The target is an HTH cro/C1-type domain-containing protein from Candidatus Hadarchaeia, a member of a helix-turn-helix family best known for binding DNA. The binder is a 70-residue miniprotein with three helices. Its second and third helices lie against the target, and its first helix faces away. The surface they cover is mostly helical, formed by a stretch near the target's start and another near its end. It is largely greasy, with a few lysines and arginines around it. All structures and outcomes here are computed, not measured, and any of the predicted effects on binding could be mistaken.

Target sequence: MKPLCEIVSGQVLPTIRAMVVKDLIKRYELSQVEVAKKLGITQPAVSQYISALRGKGGLEKKLMKVVGKEIRDLSDDVASGRLSQAEVIKRYCAICSLMKKKGIFRVFQSA

Starting binder sequence: NIRFSAESEEFRRIARDLARELSRETGRSEEELREVIRAAFEAFFDGEEMSEGELRRGLKRLVRQFFPPQ

In silico complex, binder last:
Amino acid sequence: MKPLCEIVSGQVLPTIRAMVVKDLIKRYELSQVEVAKKLGITQPAVSQYISALRGKGGLEKKLMKVVGKEIRDLSDDVASGRLSQAEVIKRYCAICSLMKKKGIFRVFQSA
Amino acid sequence: NIRFSAESEEFRRIARDLARELSRETGRSEEELREVIRAAFEAFFDGEEMSEGELRRGLKRLVRQFFPPQ
């Protein structure tokens, strides 16, 4: 069984972060520079997340099904400007913890 | 392998050491980094059996994803 930290750091977490970036661009019509400012990351990192999401459509669809609401709620809070970078990170951790509680990671860990 | 807890001396030492190291790499305060390290531990490592080295490497990888070195 793959350790949870390997799955999270290598596949799941980057995809969740990319989905938040995509959501901010699409729903809030923010530029990549504005997204970078709101998330406390560099604009090249934003571009990299968008690029990385290409080719991950299967994982994105699965994540949308199981934690889509939580991702949209996080995007809403980021767009409002109310969250520090550390608070955004804690929200990423909370989303992953919810997936763990629902037993969803066992499917990913068997791969 | 050890089952670490957030209250254990072993975890507190690991978190303190990592926060100092990552503070130097990122310019973030040690307090902010300890907060993030604790959140990551509770979400992904609490209840898991692993070596101290595995825990340190896993936490470092996660925090570096959020706060890349300068």
């Amino acid at each position: 069984m793959k350790p949870l930290c390997e799955i999270v750091s290598g596949q799941v977490l980057p995809t969740i972060r990319a989905m938040v970036v995509k959501d901010l661009i699409k729903r809030y019509e923010l530029s990549q520079v504005e997204v970078a400012k709101k998330l406390g990351i560099t604009q090249p990192a934003v571009s990299q997340y968008i690029s990385a999401l290409r080719g991950k459509g299967g994982l994105e669809k699965k994540l949308m099904k199981v934690v889509g609401k939580e991702i949209r709620d996080l995007s809403d809070d980021v767009a409002s400007g109310r969250l520090s970078q550390a608070e955004v990170i804690k929200r990423y951790c909370a989303i992953c913890s919810l997936m763990k509680k629902k037993g969803i990671f066992r499917v990913f860990q068997s791969a | 392998n050890i089952r670490f807890s957030a209250e254990s001396e072993e975890f507190r030492r690991i978190a303190r050491d990592l926060a100092r190291e990552l503070s130097r790499e990122t310019g973030r305060s040690e307090e902010e980094l300890r907060e993030v390290i604790r959140a990551a531990f509770e979400a992904f490592f609490d209840g898991e059996e692993m070596s101290e080295g595995e825990l340190r490497r896993g936490l470092k990888r996660l925090v570096r994803q959020f706060f890349p070195p300068q």

In the starting model, binder residues V36, A39, A43 and F44 on helix 2 rest on target residues such as A86, I89, C93 and C96, while F45 reaches C5. On helix 3, L62 meets S9, Q65 lies by L13 and P14, and F66 sits among L13, R17, I89 and Y92. Polar contacts frame this core: binder E35 pairs with target K90, and binder R28 hydrogen-bonds to Q85. Each round below tests its edits on the parent sequence, meaning the best design so far.

Round 1 tries E32T + V36I, both on helix 2. In the parent sequence, E32 rests on the target's A86, and V36 touches A86 and I89. Grafting the pair onto the parent sequence is predicted to improve its grip on the target, so both edits are carried forward. I36 keeps both of its contacts, while T32 only grazes A86. A likely reason is that an uncharged residue suits the neighborhood of an alanine better than glutamate does, though the two edits are not separated.

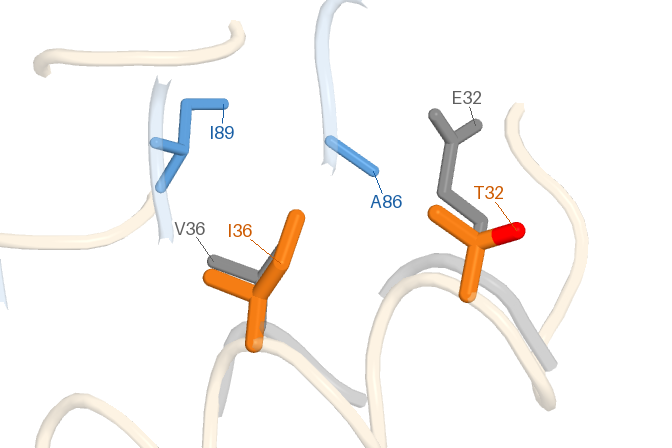
Close-up of V36I and E32T, with the old side chains gray, the new ones orange and target residues A86 and I89 blue. In every panel, a dashed line is a polar contact in that particular model; some don't hold up in repeat predictions, and the text doesn't count them.

Round 2 shortens two acids, E35D + E48D. E35 on helix 2 forms a salt bridge with the target's K90, and E48, in the loop after that helix, forms one with K100. If these edits are made, the binder is expected to bind about equally well, and the parent sequence stays as it is. D35 keeps its salt bridge, whereas D48 makes only slight contact with L4 and K100. Keeping the negative charge at both sites probably explains the small effect.

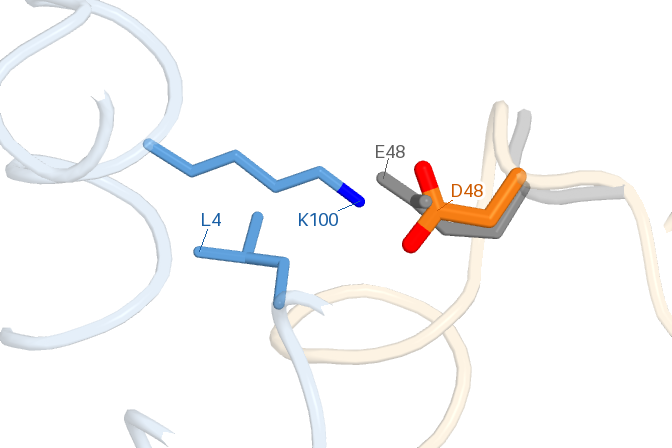
Close-up of E48D beside target residues L4 and K100.

Round 3 tries A40Y + Q65L. A40, on helix 2, makes only marginal contact with the target's C93. Q65, on helix 3, packs on L13 and P14, its side chain hydrogen-bonds to the backbone of S9, and its own backbone bonds to R17. The predicted effect on binding is favorable, and both edits join the parent sequence. Y40 now covers I89 and C93, and L65 lies on S9, L13 and P14 without the hydrogen bonds. The added greasy contact plausibly outweighs the lost polar ones, but the edits were tested only together.

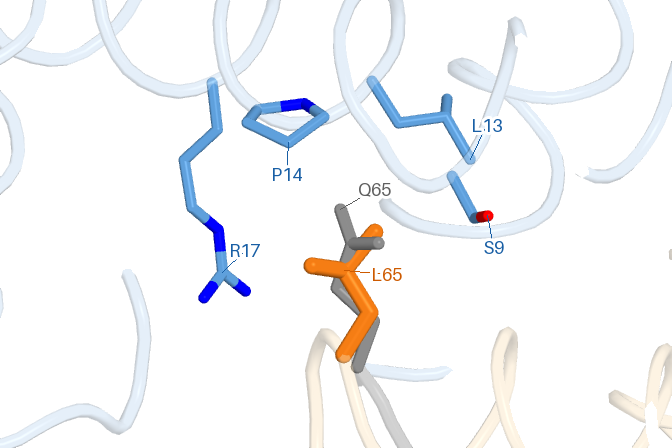
Close-up of Q65L with target residues S9, L13, P14 and R17.

Round 4 changes four helix 2 residues at once: E35I + I36R + A39H + F44N. Before the edits, E35 pairs with the target's K90, I36 covers A86 and I89, A39 sits lightly by K90 and C93, and F44 packs on L4, V8 and C96. Under this variant, interaction with the target is predicted to be strongly disfavored, and nothing is kept. The model finds no reliable placement for the complex, so there are no new contacts to read. One inference is that arginine and asparagine are too polar for spots that had held greasy side chains.

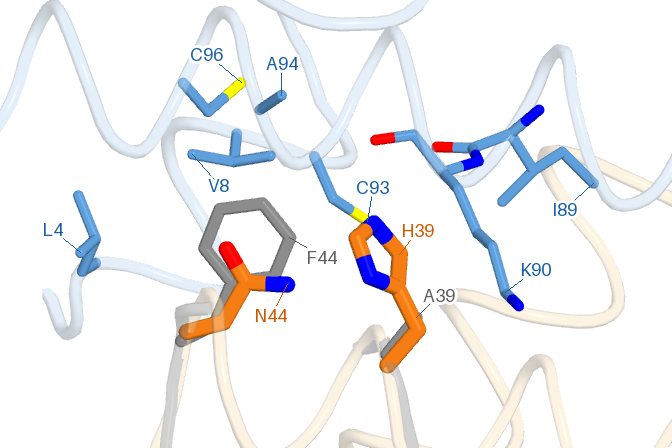
Close-up of F44N and A39H, with the variant laid onto the earlier design's pose, near target residues L4, V8, I89, K90, C93, A94 and C96.

Round 5 tries R28N + T32L + A39W + L62Q. R28 hydrogen-bonds to the target's Q85, T32 grazes A86, A39 sits lightly by K90 and C93, and L62 rests on S9. Grafting this set onto the parent sequence is predicted to loosen its grip greatly, so the set is dropped. Again the modelled pose is too uncertain to interpret. Tryptophan is far larger than the alanine it replaces and may not fit, but any of the four edits could be responsible.

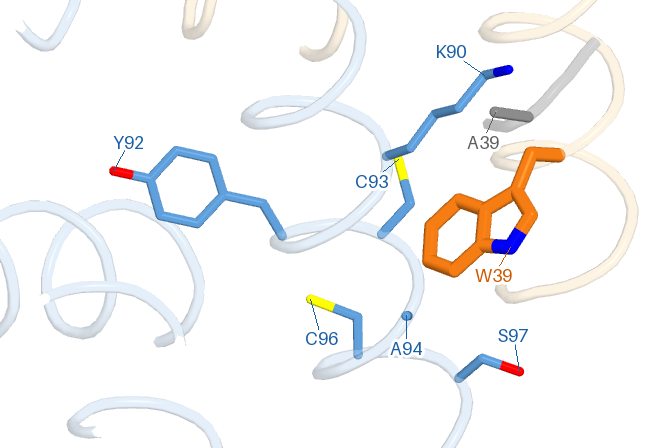
Close-up of A39W near target residues K90, Y92, C93, A94, C96 and S97.

Round 6 trims two side chains, F44V + L65V. F44 packs on the target's L4, V8 and C96, and L65 on S9, L13 and P14. If both are made, the binder is predicted to bind worse, and the parent sequence is retained. V44 holds L4 and V8 and gains a backbone hydrogen bond to K100. V65 keeps S9 but loses L13 and P14, while its backbone bonds to R17. The likely cost is lost greasy contact, and the pair leaves open which edit matters more.

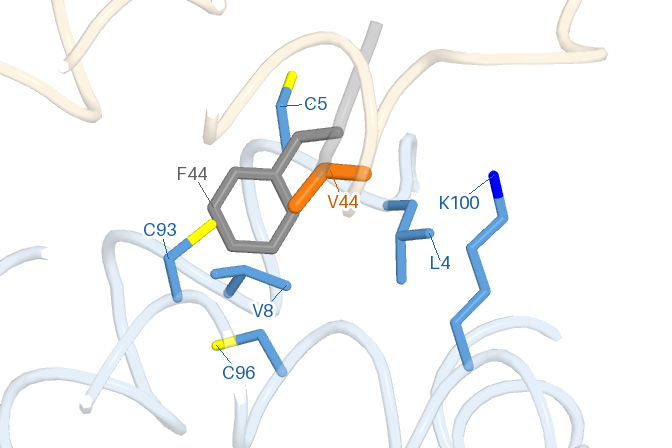
Close-up of F44V with target residues L4, C5, V8, C93, C96 and K100.

Round 7 combines D17E + Y40F + F45I + R64F. Y40 packs on the target's I89 and C93, and F45 on C5, while D17 and R64 have no lasting contact with the target. The predicted effect on binding is close to null, and the edits are not adopted. F40 keeps both of its partners, I45 makes only light contact with C5, and the other two positions stay clear of the target. Phenylalanine keeps tyrosine's aromatic ring, which may be what counts at position 40 in this background.

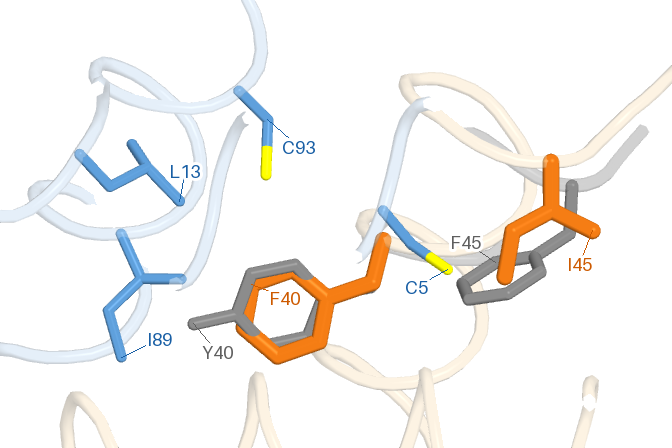
Close-up of Y40F and F45I with target residues C5, L13, I89 and C93.

Round 8 tests I36G + R61P, one edit on each of the two contacting helices. I36 lies on the target's A86 and I89, and R61 rests on S9. Under this variant, interaction with the target is predicted to be strongly disfavored, and the parent sequence stands. No dependable pose emerges, so the contacts cannot be compared. Glycine and proline both tend to destabilize helices, so the harm may begin in the binder's own fold.

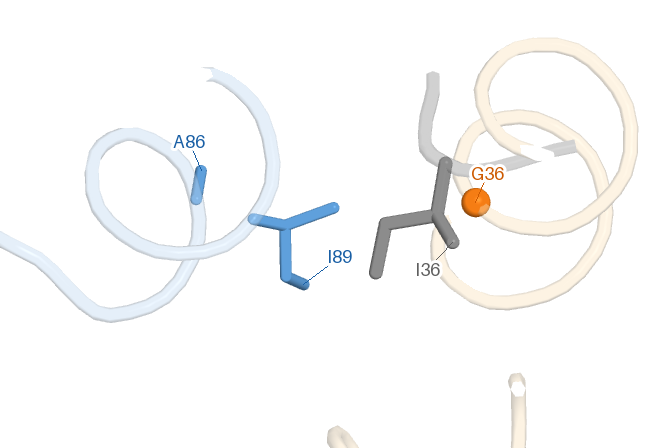
Close-up of I36G beside target residues A86 and I89.

Round 9 tries I36V + L65A. I36 touches the target's A86 and I89, and L65 covers S9, L13 and P14. Grafting the pair onto the parent sequence is predicted to loosen its grip by a wide margin, and neither edit is kept. V36 holds on to I89 but loses A86. A65 keeps only a backbone hydrogen bond to R17, with no side-chain packing. Alanine is probably too small to replace the leucine, although the valine was not tested apart from it.

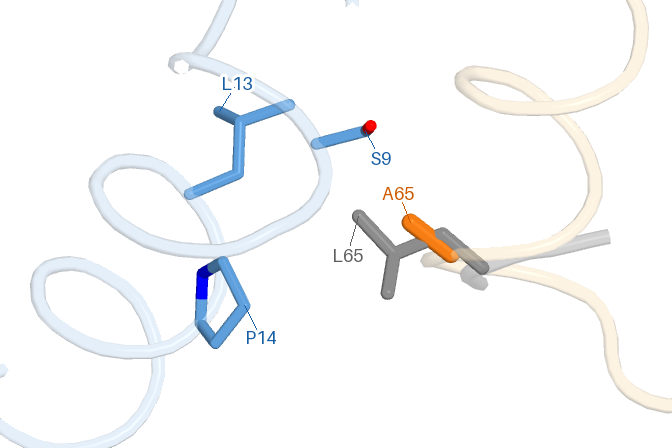
Close-up of L65A with target residues S9, L13 and P14.

Round 10 brings back F44V, now paired with L62F. F44 packs on the target's L4, V8 and C96, and L62 on S9. If these edits are made, the binder is predicted to bind better, and both are carried forward. V44 keeps all three partners and adds a backbone hydrogen bond to K100. F62 turns to L13, I89 and C93, and the neighboring Y40 gains V8 and L13 while giving up I89. A larger aromatic side chain at position 62 plausibly suits this greasy surface, though its share of the gain is not isolated.

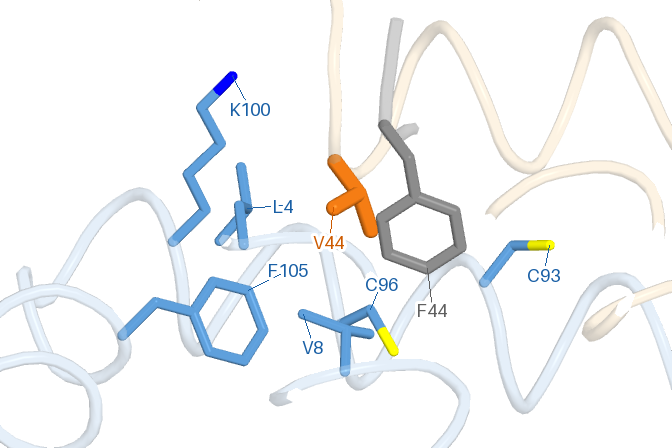
Close-up of F44V with target residues L4, V8, C93, C96, K100 and F105.

Round 11 replaces both acids from round 2 with leucine, E35L + E48L. E35 has its salt bridge with the target's K90, and E48 pairs with K100 while also touching L4. The predicted effect on binding is strongly unfavorable, and the parent sequence is unchanged. L35 has no lasting contact, and L48 keeps only L4. Losing the negative charges that faced two lysines is the likely cause, in contrast to the harmless swap to aspartate.

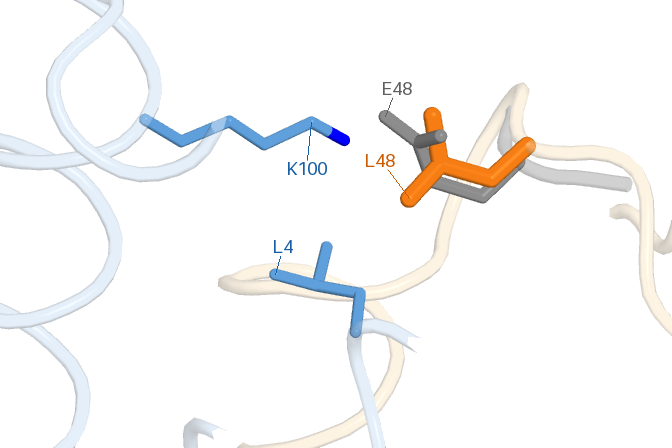
Close-up of E48L beside target residues L4 and K100.

Round 12 tries T32L + I36V + D46E + F67M. T32 has no steady contact, I36 rests on the target's I89, the backbone of D46 hydrogen-bonds to K100, and F67, just past helix 3, packs on Q85 and I89. Under this variant, interaction with the target is predicted to be favored, and all four edits enter the parent sequence. L32 brushes A86, V36 and M67 both keep I89, and the backbone bond at position 46 remains. Elsewhere, the side chain of Y40 and the backbone of G58 now hydrogen-bond to S9. These contacts do not show which edit helps, but valine at position 36 is clearly compatible with a good prediction.

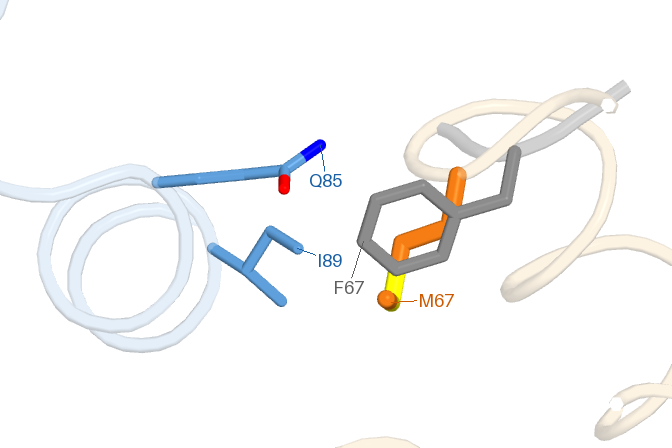
Close-up of F67M with target residues Q85 and I89.

Round 13 tests L32S + L65Y. L32 barely meets the target's A86, while L65 packs on L13, P14 and Y49 and its backbone bonds to R17. Grafting the pair onto the parent sequence is predicted to loosen its grip, so neither is adopted. S32 touches nothing steadily. Y65 hydrogen-bonds to Y49 and packs on P14, R17 and Y49, but it loses L13. The bulkier, more polar tyrosine may fit less well beside L13, even with its new hydrogen bond.

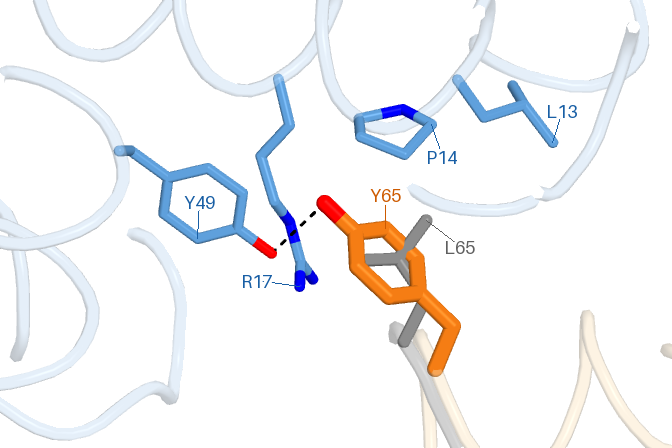
Close-up of L65Y with target residues L13, P14, R17 and Y49.

Round 14 makes four edits, A39M + F45Y + E46D + L65F. A39 sits lightly by the target's K90 and C93, F45 packs on L4 and C5, the backbone of E46 bonds to K100, and L65 covers L13, P14 and Y49. If they are made, the binder is expected to bind about equally well, and the parent sequence is kept. M39 packs more fully on K90 and C93, Y45 and D46 keep their contacts, and F65 holds L13 and P14 while adding R17 and Y92. E35 loses its salt bridge with K90, so gains and losses may roughly cancel.

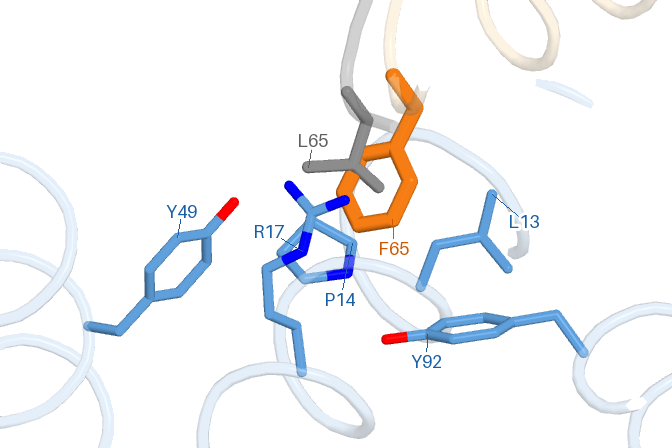
Close-up of L65F with target residues L13, P14, R17, Y49 and Y92.

Round 15 tries F45I + L65V. F45 packs on the target's L4 and C5, and L65 on L13, P14 and Y49. The predicted effect on binding is unfavorable, and neither edit is retained. I45 keeps C5 but loses L4, and V65 has only faint contact with its surroundings. Both new side chains are smaller, which probably leaves the greasy surface less well covered.

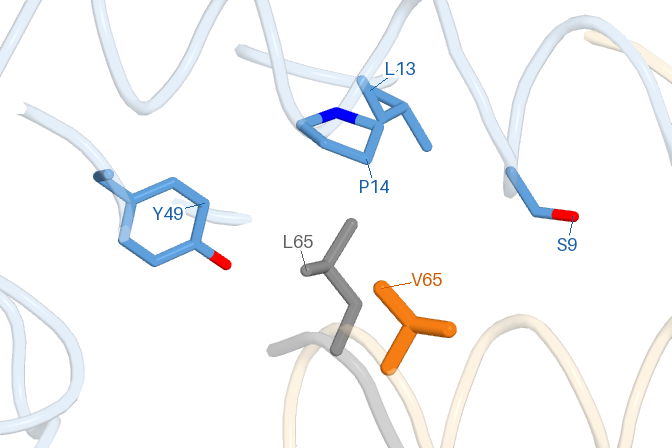
Close-up of L65V with target residues S9, L13, P14 and Y49.

Round 16 combines V44T + F45W + R61T + L65I. V44 packs on the target's L4, V8 and C96, F45 on L4 and C5, R61 on S9 and G10, and L65 on L13, P14 and Y49. Under this variant, interaction with the target is predicted to be strongly disfavored, and the parent sequence stays. T44 loses L4 and C96 but meets C5. W45 and I65 are left with backbone hydrogen bonds only, to K100 and R17, and T61 hardly meets S9. The broad loss of packing fits the outcome, but no single edit can be blamed.

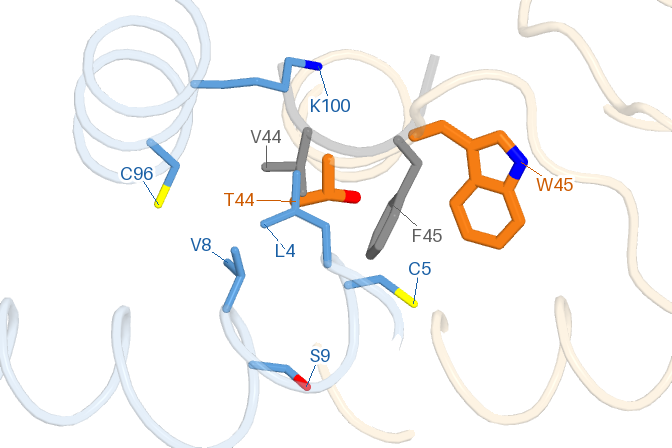
Close-up of V44T and F45W with target residues L4, C5, V8, S9, C96 and K100.

Round 17 tests A43H + E54A. A43, on helix 2, sits against the target's C93 and S97, and E54, at the start of helix 3, packs on C5. Grafting the pair onto the parent sequence is predicted to loosen its grip severely, and both edits are dropped. H43 still meets C93 and S97 and adds A94, while A54 trades C5 for P3. The listed contacts do not explain so large a drop. Histidine's greater bulk and polarity may strain a spot that suited alanine.

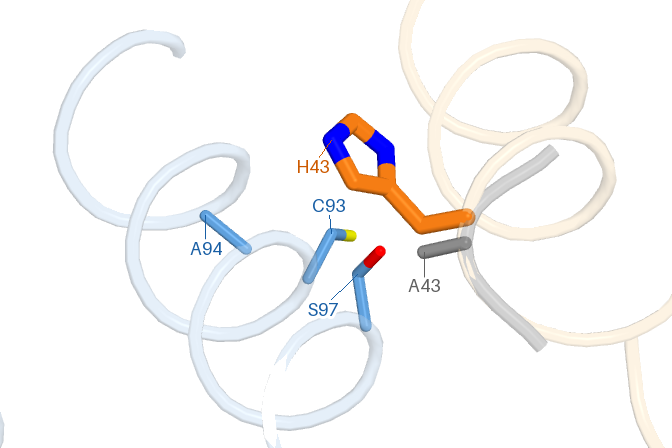
Close-up of A43H with target residues C93, A94 and S97.

Round 18 tries R28K + F45Y. R28 hydrogen-bonds to the target's Q85, and F45 packs on L4 and C5. If both are made, the binder is expected to bind about equally well, and the parent sequence is unchanged. K28 and Y45 keep the original contacts, probably because lysine preserves the positive charge and tyrosine the aromatic ring. Y40 and G58 lose their hydrogen bonds to S9 at no predicted cost, so those bonds may not be decisive.

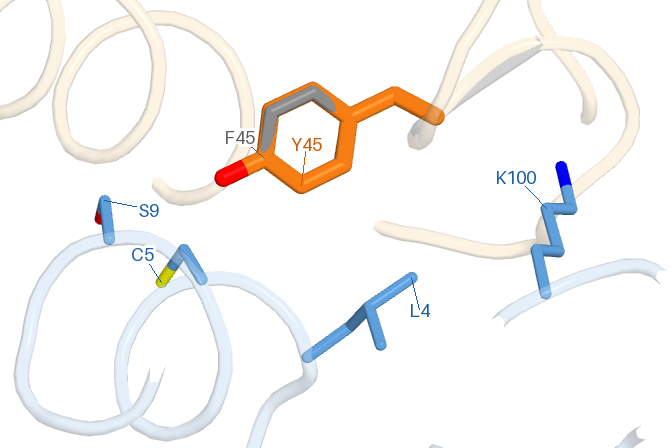
Close-up of F45Y with target residues L4, C5, S9 and K100.

The best design is therefore the one that stands after round 12, predicted to bind far better than the starting sequence. It differs from the start by E32L, A40Y, F44V, D46E, L62F, Q65L and F67M, and position 36 is valine again.

Best binder sequence: NIRFSAESEEFRRIARDLARELSRETGRSEELLREVIRAYFEAVFEGEEMSEGELRRGLKRFVRLFMPPQ

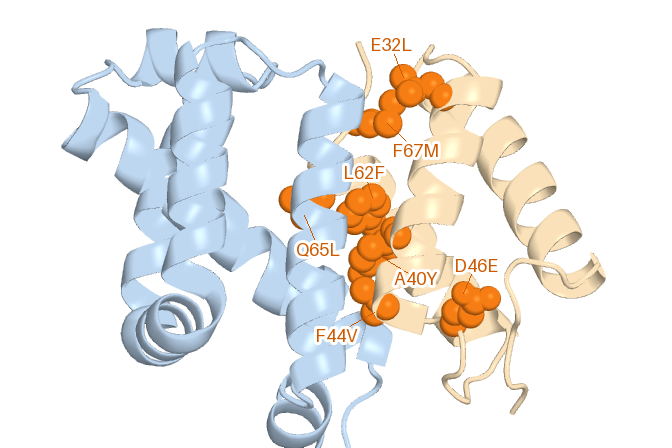
The whole final complex, with the target pale blue, the binder pale orange and the side chains that differ from the start shown as orange spheres.

What this target wants, as far as the predictions go, is a greasy center with a charged rim. The center is carried by binder positions 36, 40, 44, 45, 62, 65 and 66, which cover target residues such as L4, V8, L13, I89 and C93. The predictions favor valine or isoleucine at 36, an aromatic residue at 40, valine at 44 and phenylalanine at 62. Position 45 accepts phenylalanine or tyrosine. Position 65 favors leucine and tolerates phenylalanine, while alanine, valine, isoleucine and tyrosine appear there only in weaker variants, always alongside other edits. F66 was never varied, so its importance rests on its contacts alone.

At the rim, the predictions favor acids at 35 and 48, facing K90 and K100. Glutamate and aspartate both serve, while replacing both acids with leucine is predicted to be costly. The K90 salt bridge can be lost without penalty when other contacts change, so it is not clearly essential by itself. A positive charge at 28, from arginine or lysine, can hold Q85.

The predictions advise against polar residues in the greasy center, glycine or proline in the contacting helices, and histidine in place of the small alanine at 43. Since the edits always came in groups, each of these warnings is a lead to test one edit at a time.